# Antibody variants against ribosomal protein bS6

The surface this antibody covers is a face of the target's β-sheet, together with an adjoining loop and the C-terminal tail. The target is small ribosomal subunit protein bS6 from Bacillota, and the binder is an Fv made of heavy (HC) and light (LC) chain variable domains.

Target sequence: MRPYELMYIVRPDIEEEKLTQVIEKFSNLIVKEGGEVTKTDKWGKRKLAYVINDKWSEGFYTLVHFNGQPEVVNELDRVMKLTEDVVRHMITRIEE

Starting Fv: VH: QVQLVQSGAEVKKPGASVKVSCKAFGYTSLIYLIHWVRQAPGQGLEWVGWIIMWVGFTNYAQKFQGRVTMTRDTSISTAYMELSRLRSDDTAVYYCAREILSLKRLSIWGQGTMVTVSS VL: DIQMTQSPSSVSASVGDRVTIACRASESISNDLNWYQQRPGKAPQLLIYAASNLRSGVPSRFSGSGSGTDFTLTINSLQPEDFATYYCQQSKTFTSTFGGGTKLEIK

In silico complex, binder last:
């Protein structure tokens, strides 16, 4: 079990209820794959310094800290790439 | 091993601008903040602001709002702080420091960059 | 913005002494309080985070305590390398704030 952090951006025009479902989806996925969510920070709607994919200048930002094996990271990355509401994500091992 | 290396000392005239760089080594992630903290000679630490490396969000201390610009180049893992309309009381050592996002502490510091503003 | 008041501004002490440094926040910051040590001519170094957690490699003679508005750094049995300036920093808000510093000098 190693500590990781995930930051992801959801499209800004998403409905509040659907945003909650997306956030829960990824938390549940981490647990399903044998990980443990240790922190979830909802940063809310934020403007980007740059436009992503010539389309998005803002979005909903969520930060998740979790513990897991590399298999959790791989599955999380795969599912996030398939989730259309997710504009961008990044998963990083926490090393301090 | 994460290390922050800053650009060299600068001497500037009042009214000019200065741009200080902070390059990160040994860390491939972009999910961290670079804070800028300055220290005038014989004085305490003063927070200037931060930038998130991945997305480029910034937050500046009110005192510097309108005079400071923080940017970054993710391709070379480098953060920049530009301070404009310099005056003599901007003379200080400028440090960059890293916070792993939301861990709320400055665990790694650069060596500091002396900026001298004199007429 | 949250103001951080540090006291004393300086203290003289001898090797082997116990020293206590105080830090007060203008409003509650829970336990979001860090301590940094800065030796002359060097960058600050993180010493204690979240009020009471020692950074890896920091000697056990250092301890931090407090929550809310009142915080304390204690150094038991001072060593020659401990003569430095100490800063507290609130990290509760996005607008970080440092205390004014406490210079610890050899007597």
């Amino acid at each position: 079990m190693r500590p990781y952090e995930l930051m992801y951006i959801v499209r800004p025009d998403i409905e509040e209820e659907k945003l909650t479902q997306v956030i829960e989806k990824f938390s549940n996925l981490i647990v399903k794959e044998g990980g443990e969510v240790t922190k979830t920070d909802k940063w809310g709607k934020r403007k980007l310094a740059y436009v992503i994919n010539d389309k998005w200048s803002e979005g909903f930002y969520t930060l998740v800290h979790f513990n897991g094996q590399p298999e959790v990271v791989n599955e999380l990355d795969r599912v996030m790439k398939l989730t259309e509401d997710v504009v961008r994500h990044m998963i990083t091992r926490i090393e301090e | 091993q994460v290390q922050l290396v800053q650009s060299g000392a600068e001497v500037k005239k009042p009214g000019a601008s200065v741009k200080v760089s902070c390059k990160a080594f040994g860390y491939t992630s972009l999910i961290y903040l670079i804070h800028w903290v300055r220290q005038a000679p014989g004085q305490g630490l003063e927070w200037v602001g931060w930038i998130i490396m991945w997305v480029g969000f910034t937050n500046y201390a009110q005192k510097f709002q309108g005079r400071v610009t923080m940017t970054r180049d993710t391709s070379i893992s480098t953060a920049y702080m530009e301070l404009s309309r310099l005056r003599s009381d901007d003379t200080a050592v400028y440090y960059c420091a890293r916070e792993i996002l939301s861990l709320k502490r400055l665990s790694i510091w650069g060596q500091g960059t002396m900026v001298t503003v004199s007429s | 913005d949250i103001q951080m008041t540090q006291s004393p501004s300086s203290v003289s002490a001898s090797v082997g002494d116990r020293v206590t440094i105080a830090c007060r926040a203008s409003e509650s910051i829970s336990n979001d309080l860090n301590w940094y040590q800065q030796r002359p001519g060097k960058a600050p170094q993180l010493l204690i985070y979240a009020a009471s957690n020692l950074r890896s490699g920091v000697p056990s003679r250092f301890s931090g305590s407090g929550s809310g508005t009142d915080f304390t750094l204690t150094i038991n049995s001072l060593q020659p390398e401990d003569f430095a300036t100490y800063y507290c920093q609130q990290s509760k808000t996005f607008t970080s704030t440092f205390g004014g510093g406490t210079k610890l000098e050899i007597k």

All structures here are predicted, and each binding verdict comes from scoring the modelled interface rather than from measurement. Binder residues carry an HC or LC prefix and are numbered sequentially along each chain, not by an antibody scheme. Each trial makes one swap in the baseline, the best design so far.

## Trial 1: HC W54V

According to the prediction, the HC W54V variant binds the target worse than the baseline. The swap replaces a broad indole in CDR-H2 with a small branched side chain. Lost packing surface may be the cost, but neither the starting Fv nor the variant docks reliably enough to tell.

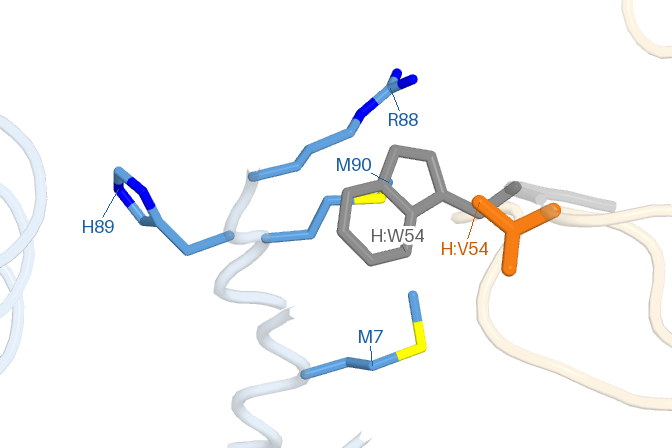
HC W54V, with the old side chain in gray, the new one in orange, and target Met7, Arg88, His89 and Met90 in blue. The close-ups each come from a single predicted structure, whose polar contacts are dashed; only those that persist from model to model count as bonds in the text.

## Trial 2: HC S29N

HC S29N is expected to weaken the complex. A small hydroxyl in CDR-H1 gives way to a bulkier amide. The antibody's placement is uncertain with either, so no contact explains the drop.

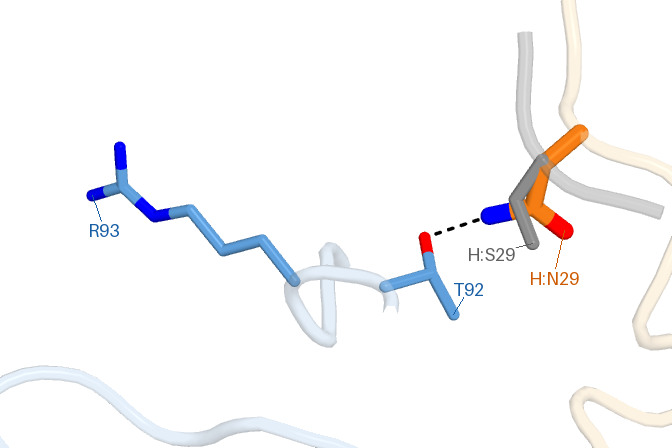
HC S29N beside target Thr92 and Arg93.

## Trial 3: HC R105Y

For HC R105Y, the computed binding verdict is unfavorable. CDR-H3 trades a flexible, positively charged side chain for a neutral aromatic one. The charge may matter, though without a dependable model of either complex that remains a guess.

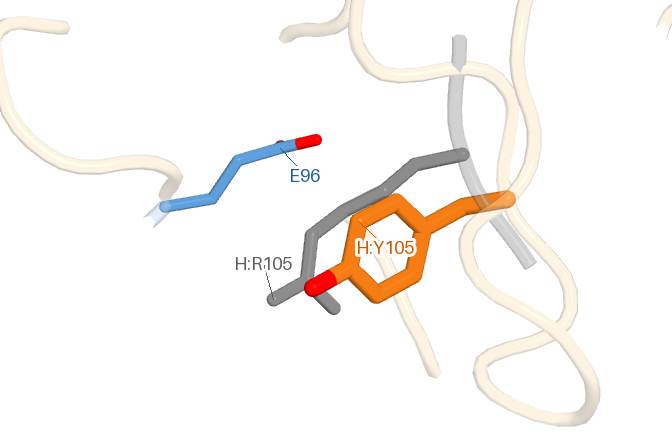
HC R105Y with target Glu96.

## Trial 4: HC W54E

The prediction has HC W54E binding worse than the baseline. Glutamate puts a negative charge where CDR-H2 has a large aromatic ring. Again the docking is too uncertain to interpret, but poorer results with both valine and glutamate suggest that the tryptophan itself is useful.

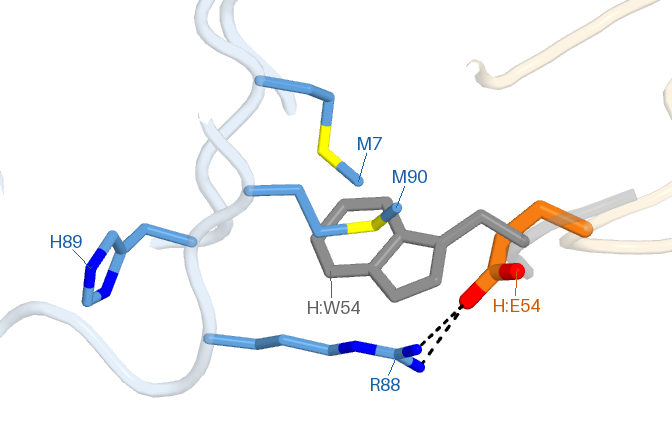
HC W54E among target Met7, Arg88, His89 and Met90.

## Trial 5: HC I52L

HC I52L is expected to strengthen the complex greatly. The Fv, previously without a settled position, now docks confidently, with HC Leu52 of CDR-H2 resting against target Met7.

Leucine is an isomer of isoleucine that branches one carbon farther from the backbone. The gain therefore probably comes from shape, perhaps by letting the loop seat itself on the sheet. This variant becomes the baseline.

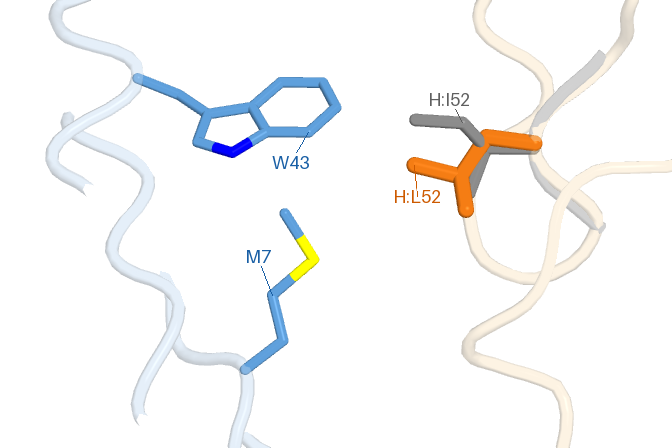
HC I52L beside target Met7 and Trp43.

## Trial 6: HC W54H

Looking at HC W54H, the predicted verdict is strongly unfavorable. In the baseline, HC Trp54 lies across target Met7, Ile9, Arg88, His89 and Met90. With histidine, the whole complex loses its well-defined arrangement. Imidazole is aromatic but smaller and more polar than indole, and presumably cannot cover this patch.

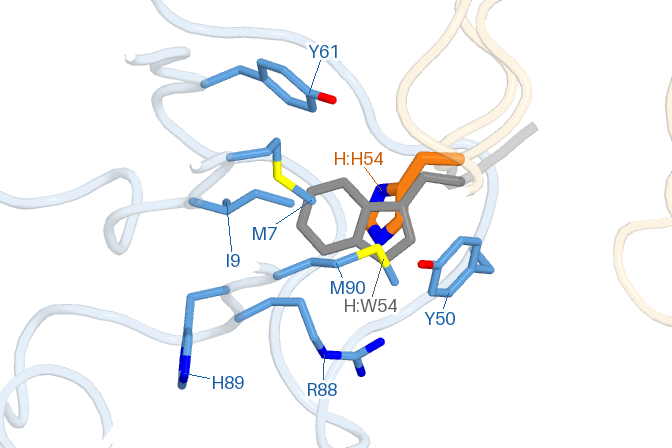
HC W54H with target residues including Met7, Ile9, Arg88, His89 and Met90.

## Trial 7: HC I31L

According to the prediction, HC I31L binds better than the baseline. In CDR-H1, HC Ile31 touches target Glu5, Met7 and Met90. Leucine keeps these and also reaches target Thr92, although HC Leu52 loses its contact with target Met7. Moving the branch outward seems to spread the side chain better across neighboring strands. The swap is carried forward.

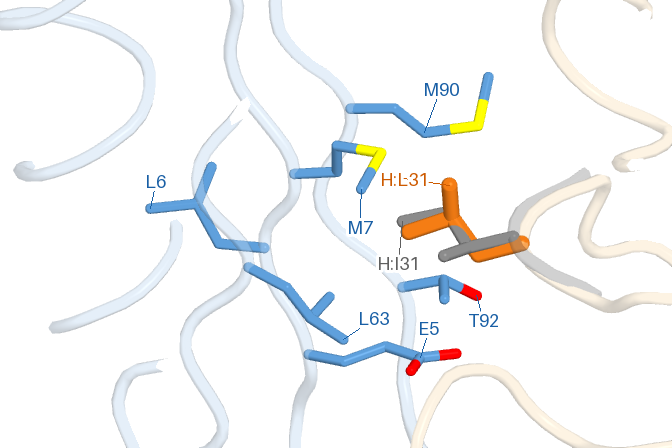
HC I31L with target residues including Glu5, Met7, Met90 and Thr92.

## Trial 8: HC L31A

HC L31A is expected to weaken the complex severely. Alanine still meets target Met7 and Thr92 but falls short of Glu5 and Met90. Its neighbors suffer too: HC Ser29 stops packing against target Thr92, and HC Leu30 leaves target Met90. The leucine apparently helps position this stretch of CDR-H1, and it stays.

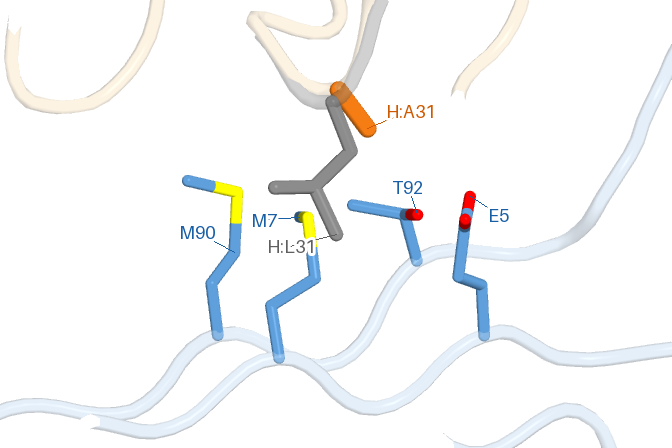
HC L31A facing target Glu5, Met7, Met90 and Thr92.

## Trial 9: HC V55L

For HC V55L, the modelled verdict is unfavorable. HC Val55, in CDR-H2, leans on target Tyr61. Leucine retains that contact and extends to target Ile9, which HC Trp54 then no longer touches. The longer side chain may be crowding the tryptophan, so that the new contact comes at a neighbor's expense.

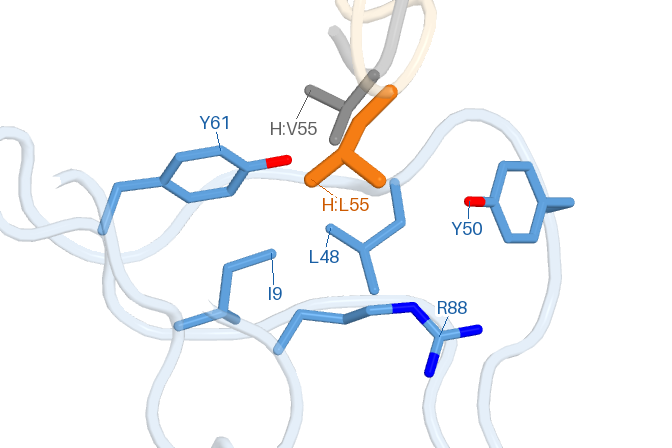
HC V55L with target residues including Ile9, Leu48 and Tyr61.

## Trial 10: HC W54V

Made on the current baseline, HC W54V is predicted to bind far worse. This time the contacts can be read: valine holds target Met7 and Met90 but gives up Ile9, Arg88 and His89.

HC Leu30 also separates from target Met90, and HC Leu101 from target Met7. A new contact between HC Ile100 and target Ile94 does not compensate. Hydrophobicity alone seems insufficient here without the indole's breadth.

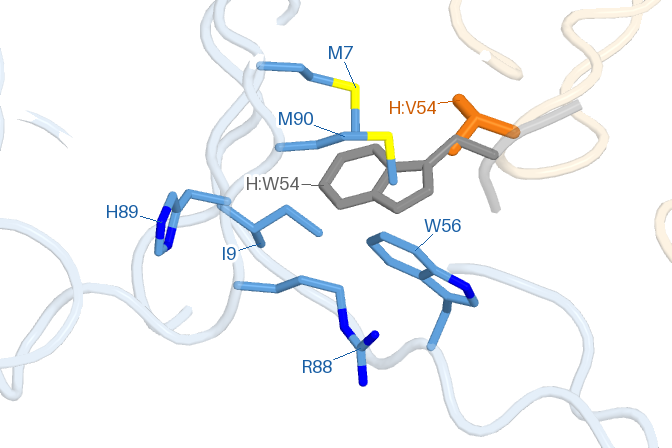
HC W54V with target residues including Met7, Ile9, Arg88, His89 and Met90.

## Trial 11: LC F94R

LC F94R is expected to leave the strength of the complex about unchanged. LC Phe94, in CDR-L3, sits against target Trp43. Arginine preserves that packing and forms a salt bridge with target Asp41, but also brings its charge close to target Arg46. Attraction and repulsion plausibly cancel, and the baseline keeps phenylalanine.

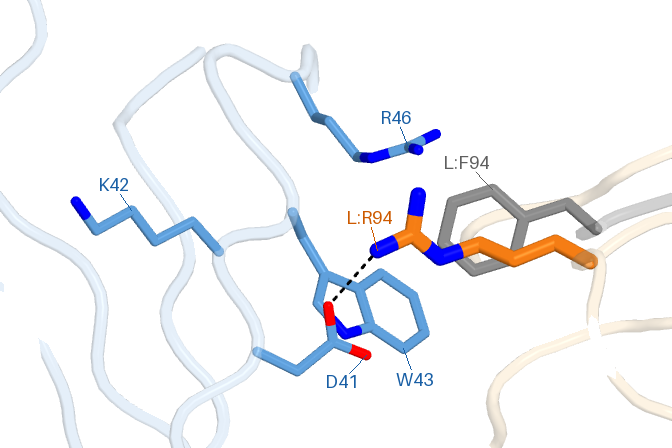
LC F94R beside target Asp41, Lys42, Trp43 and Arg46.

## Trial 12: HC V55T

Looking at HC V55T, the computed verdict is favorable. Where valine simply touches target Tyr61, threonine also hydrogen-bonds to it, packs against target Leu48 and makes a backbone-to-backbone hydrogen bond with target Ala49. HC Leu52 now meets target Tyr61 as well.

Threonine has nearly valine's shape, with a hydroxyl replacing a methyl, so it probably adds polar pairing without crowding. The swap joins the baseline.

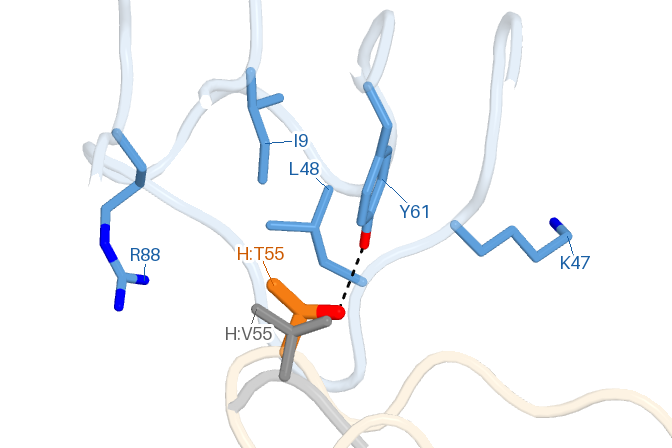
HC V55T with target residues including Lys47, Leu48 and Tyr61.

## Trial 13: HC L31V

The prediction has HC L31V binding far worse than the baseline. Of leucine's target partners, valine retains only Met90, losing Glu5, Met7 and Thr92. As with alanine, HC Leu30 comes away from target Met90. Reach appears to be the main requirement, with branching pattern separating leucine from isoleucine.

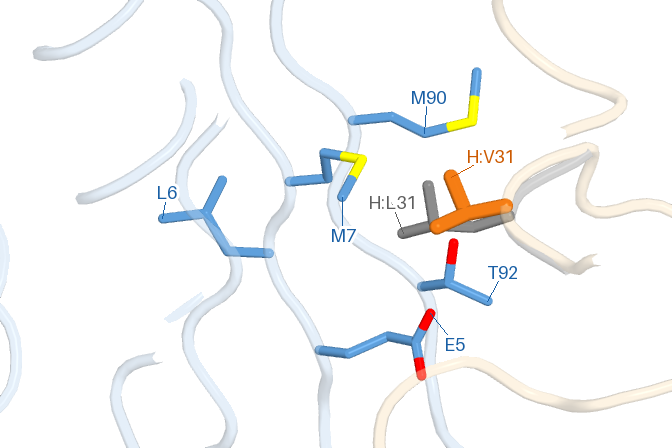
HC L31V facing target Glu5, Leu6, Met7, Met90 and Thr92.

## Trial 14: HC F57D

HC F57D is expected to make little difference to binding. HC Phe57, in CDR-H2, lies against target Trp43 and Arg46. Aspartate loses the tryptophan but stays on the arginine and forms a salt bridge with it, while HC Thr58 gains a backbone hydrogen bond to the same residue. Polar interactions seem to repay the lost aromatic packing, and the baseline is unchanged.

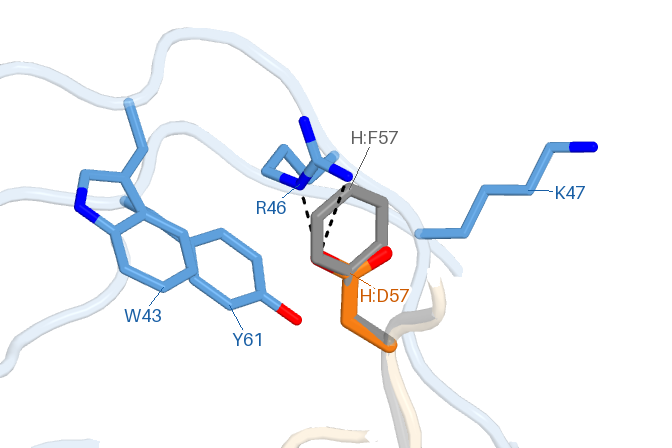
HC F57D beside target Trp43, Arg46, Lys47 and Tyr61.

## Trial 15: HC T55F

For HC T55F, the predicted verdict is strongly unfavorable. The ring touches target Ile9, Tyr61 and Arg88, but threonine's hydrogen bonds and its packing with target Leu48 disappear.

The surrounding contacts change too. HC Trp54 loses target Ile9, HC Leu52 loses target Tyr61, and HC Phe57 exchanges target Trp43 for Leu48 and Tyr61. Farther away, HC Ile100 picks up target Glu96. As with leucine here, extra bulk likely intrudes on the tryptophan's space. Threonine stays.

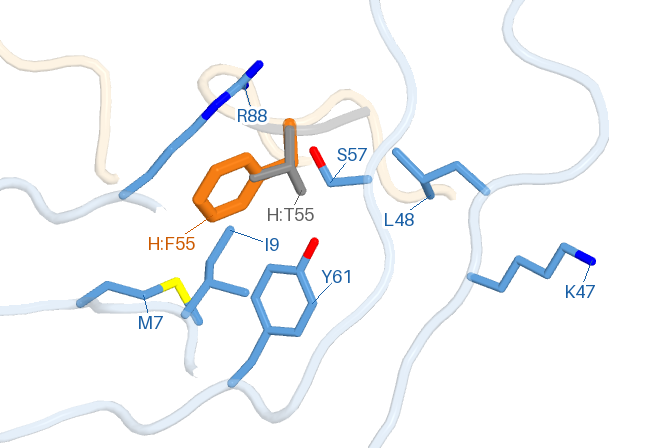
HC T55F with target residues including Ile9, Leu48, Tyr61 and Arg88.

## Trial 16: HC S102T

According to the prediction, HC S102T binds about as well as the baseline. HC Ser102, in CDR-H3, makes backbone and side-chain hydrogen bonds with target Glu5 and touches target His65. Threonine does the same and adds contact with target Leu63. The shared hydroxyl probably matters more than the extra methyl, and serine is retained.

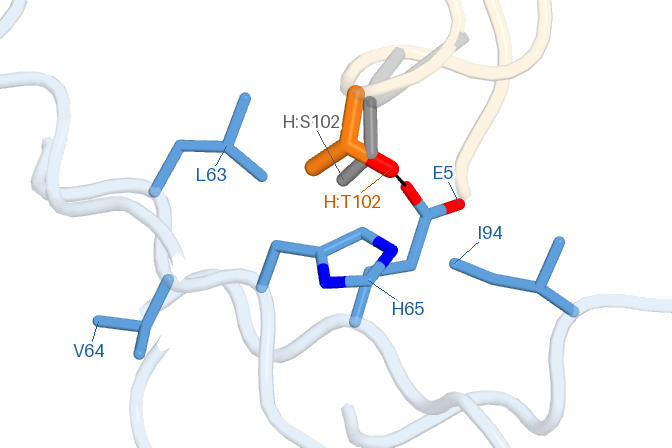
HC S102T with target residues including Glu5, Leu63 and His65.

## What this surface asks of a binder

The best design carries HC I31L, I52L and V55T, and is predicted to bind far better than the starting Fv.

Final Fv: VH: QVQLVQSGAEVKKPGASVKVSCKAFGYTSLLYLIHWVRQAPGQGLEWVGWILMWTGFTNYAQKFQGRVTMTRDTSISTAYMELSRLRSDDTAVYYCAREILSLKRLSIWGQGTMVTVSS VL: DIQMTQSPSSVSASVGDRVTIACRASESISNDLNWYQQRPGKAPQLLIYAASNLRSGVPSRFSGSGSGTDFTLTINSLQPEDFATYYCQQSKTFTSTFGGGTKLEIK

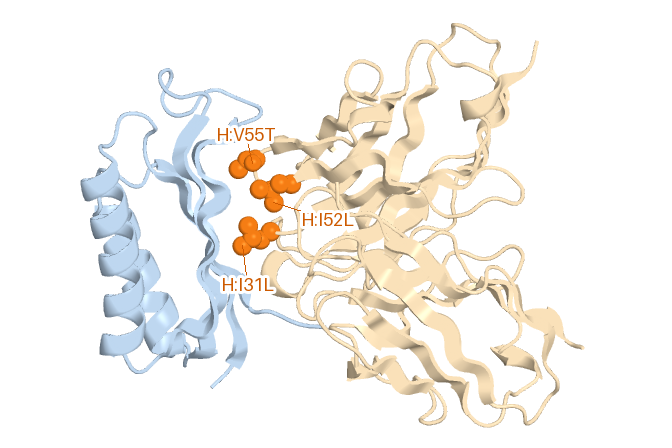
The final complex, with the target in pale blue, the binder in pale orange and the side chains changed from the start as orange spheres.

The predictions favor closely fitted hydrophobic cover over target Met7, Ile9 and Met90. That means tryptophan at HC 54, where valine, histidine and glutamate all fare worse. It also means leucine at HC 31, where isoleucine does less well and valine or alanine is very costly. Leucine is likewise preferred over isoleucine at HC 52, apparently for its shape, since its own contacts change from one baseline to the next.

Beside target Leu48 and Tyr61, the models favor a compact, hydrogen-bonding threonine at HC 55. In CDR-H3, either serine or threonine at HC 102 serves target Glu5. HC Arg105 forms a salt bridge with target Glu96 in the final model, which may explain its earlier advantage over tyrosine.

The region around target Trp43 and Arg46 looks more permissive: aspartate at HC 57 or arginine at LC 94 finds a countercharge and replaces phenylalanine with little predicted change. What the predictions most discourage is shrinking the side chains at HC 31 and HC 54, or adding bulk at HC 55.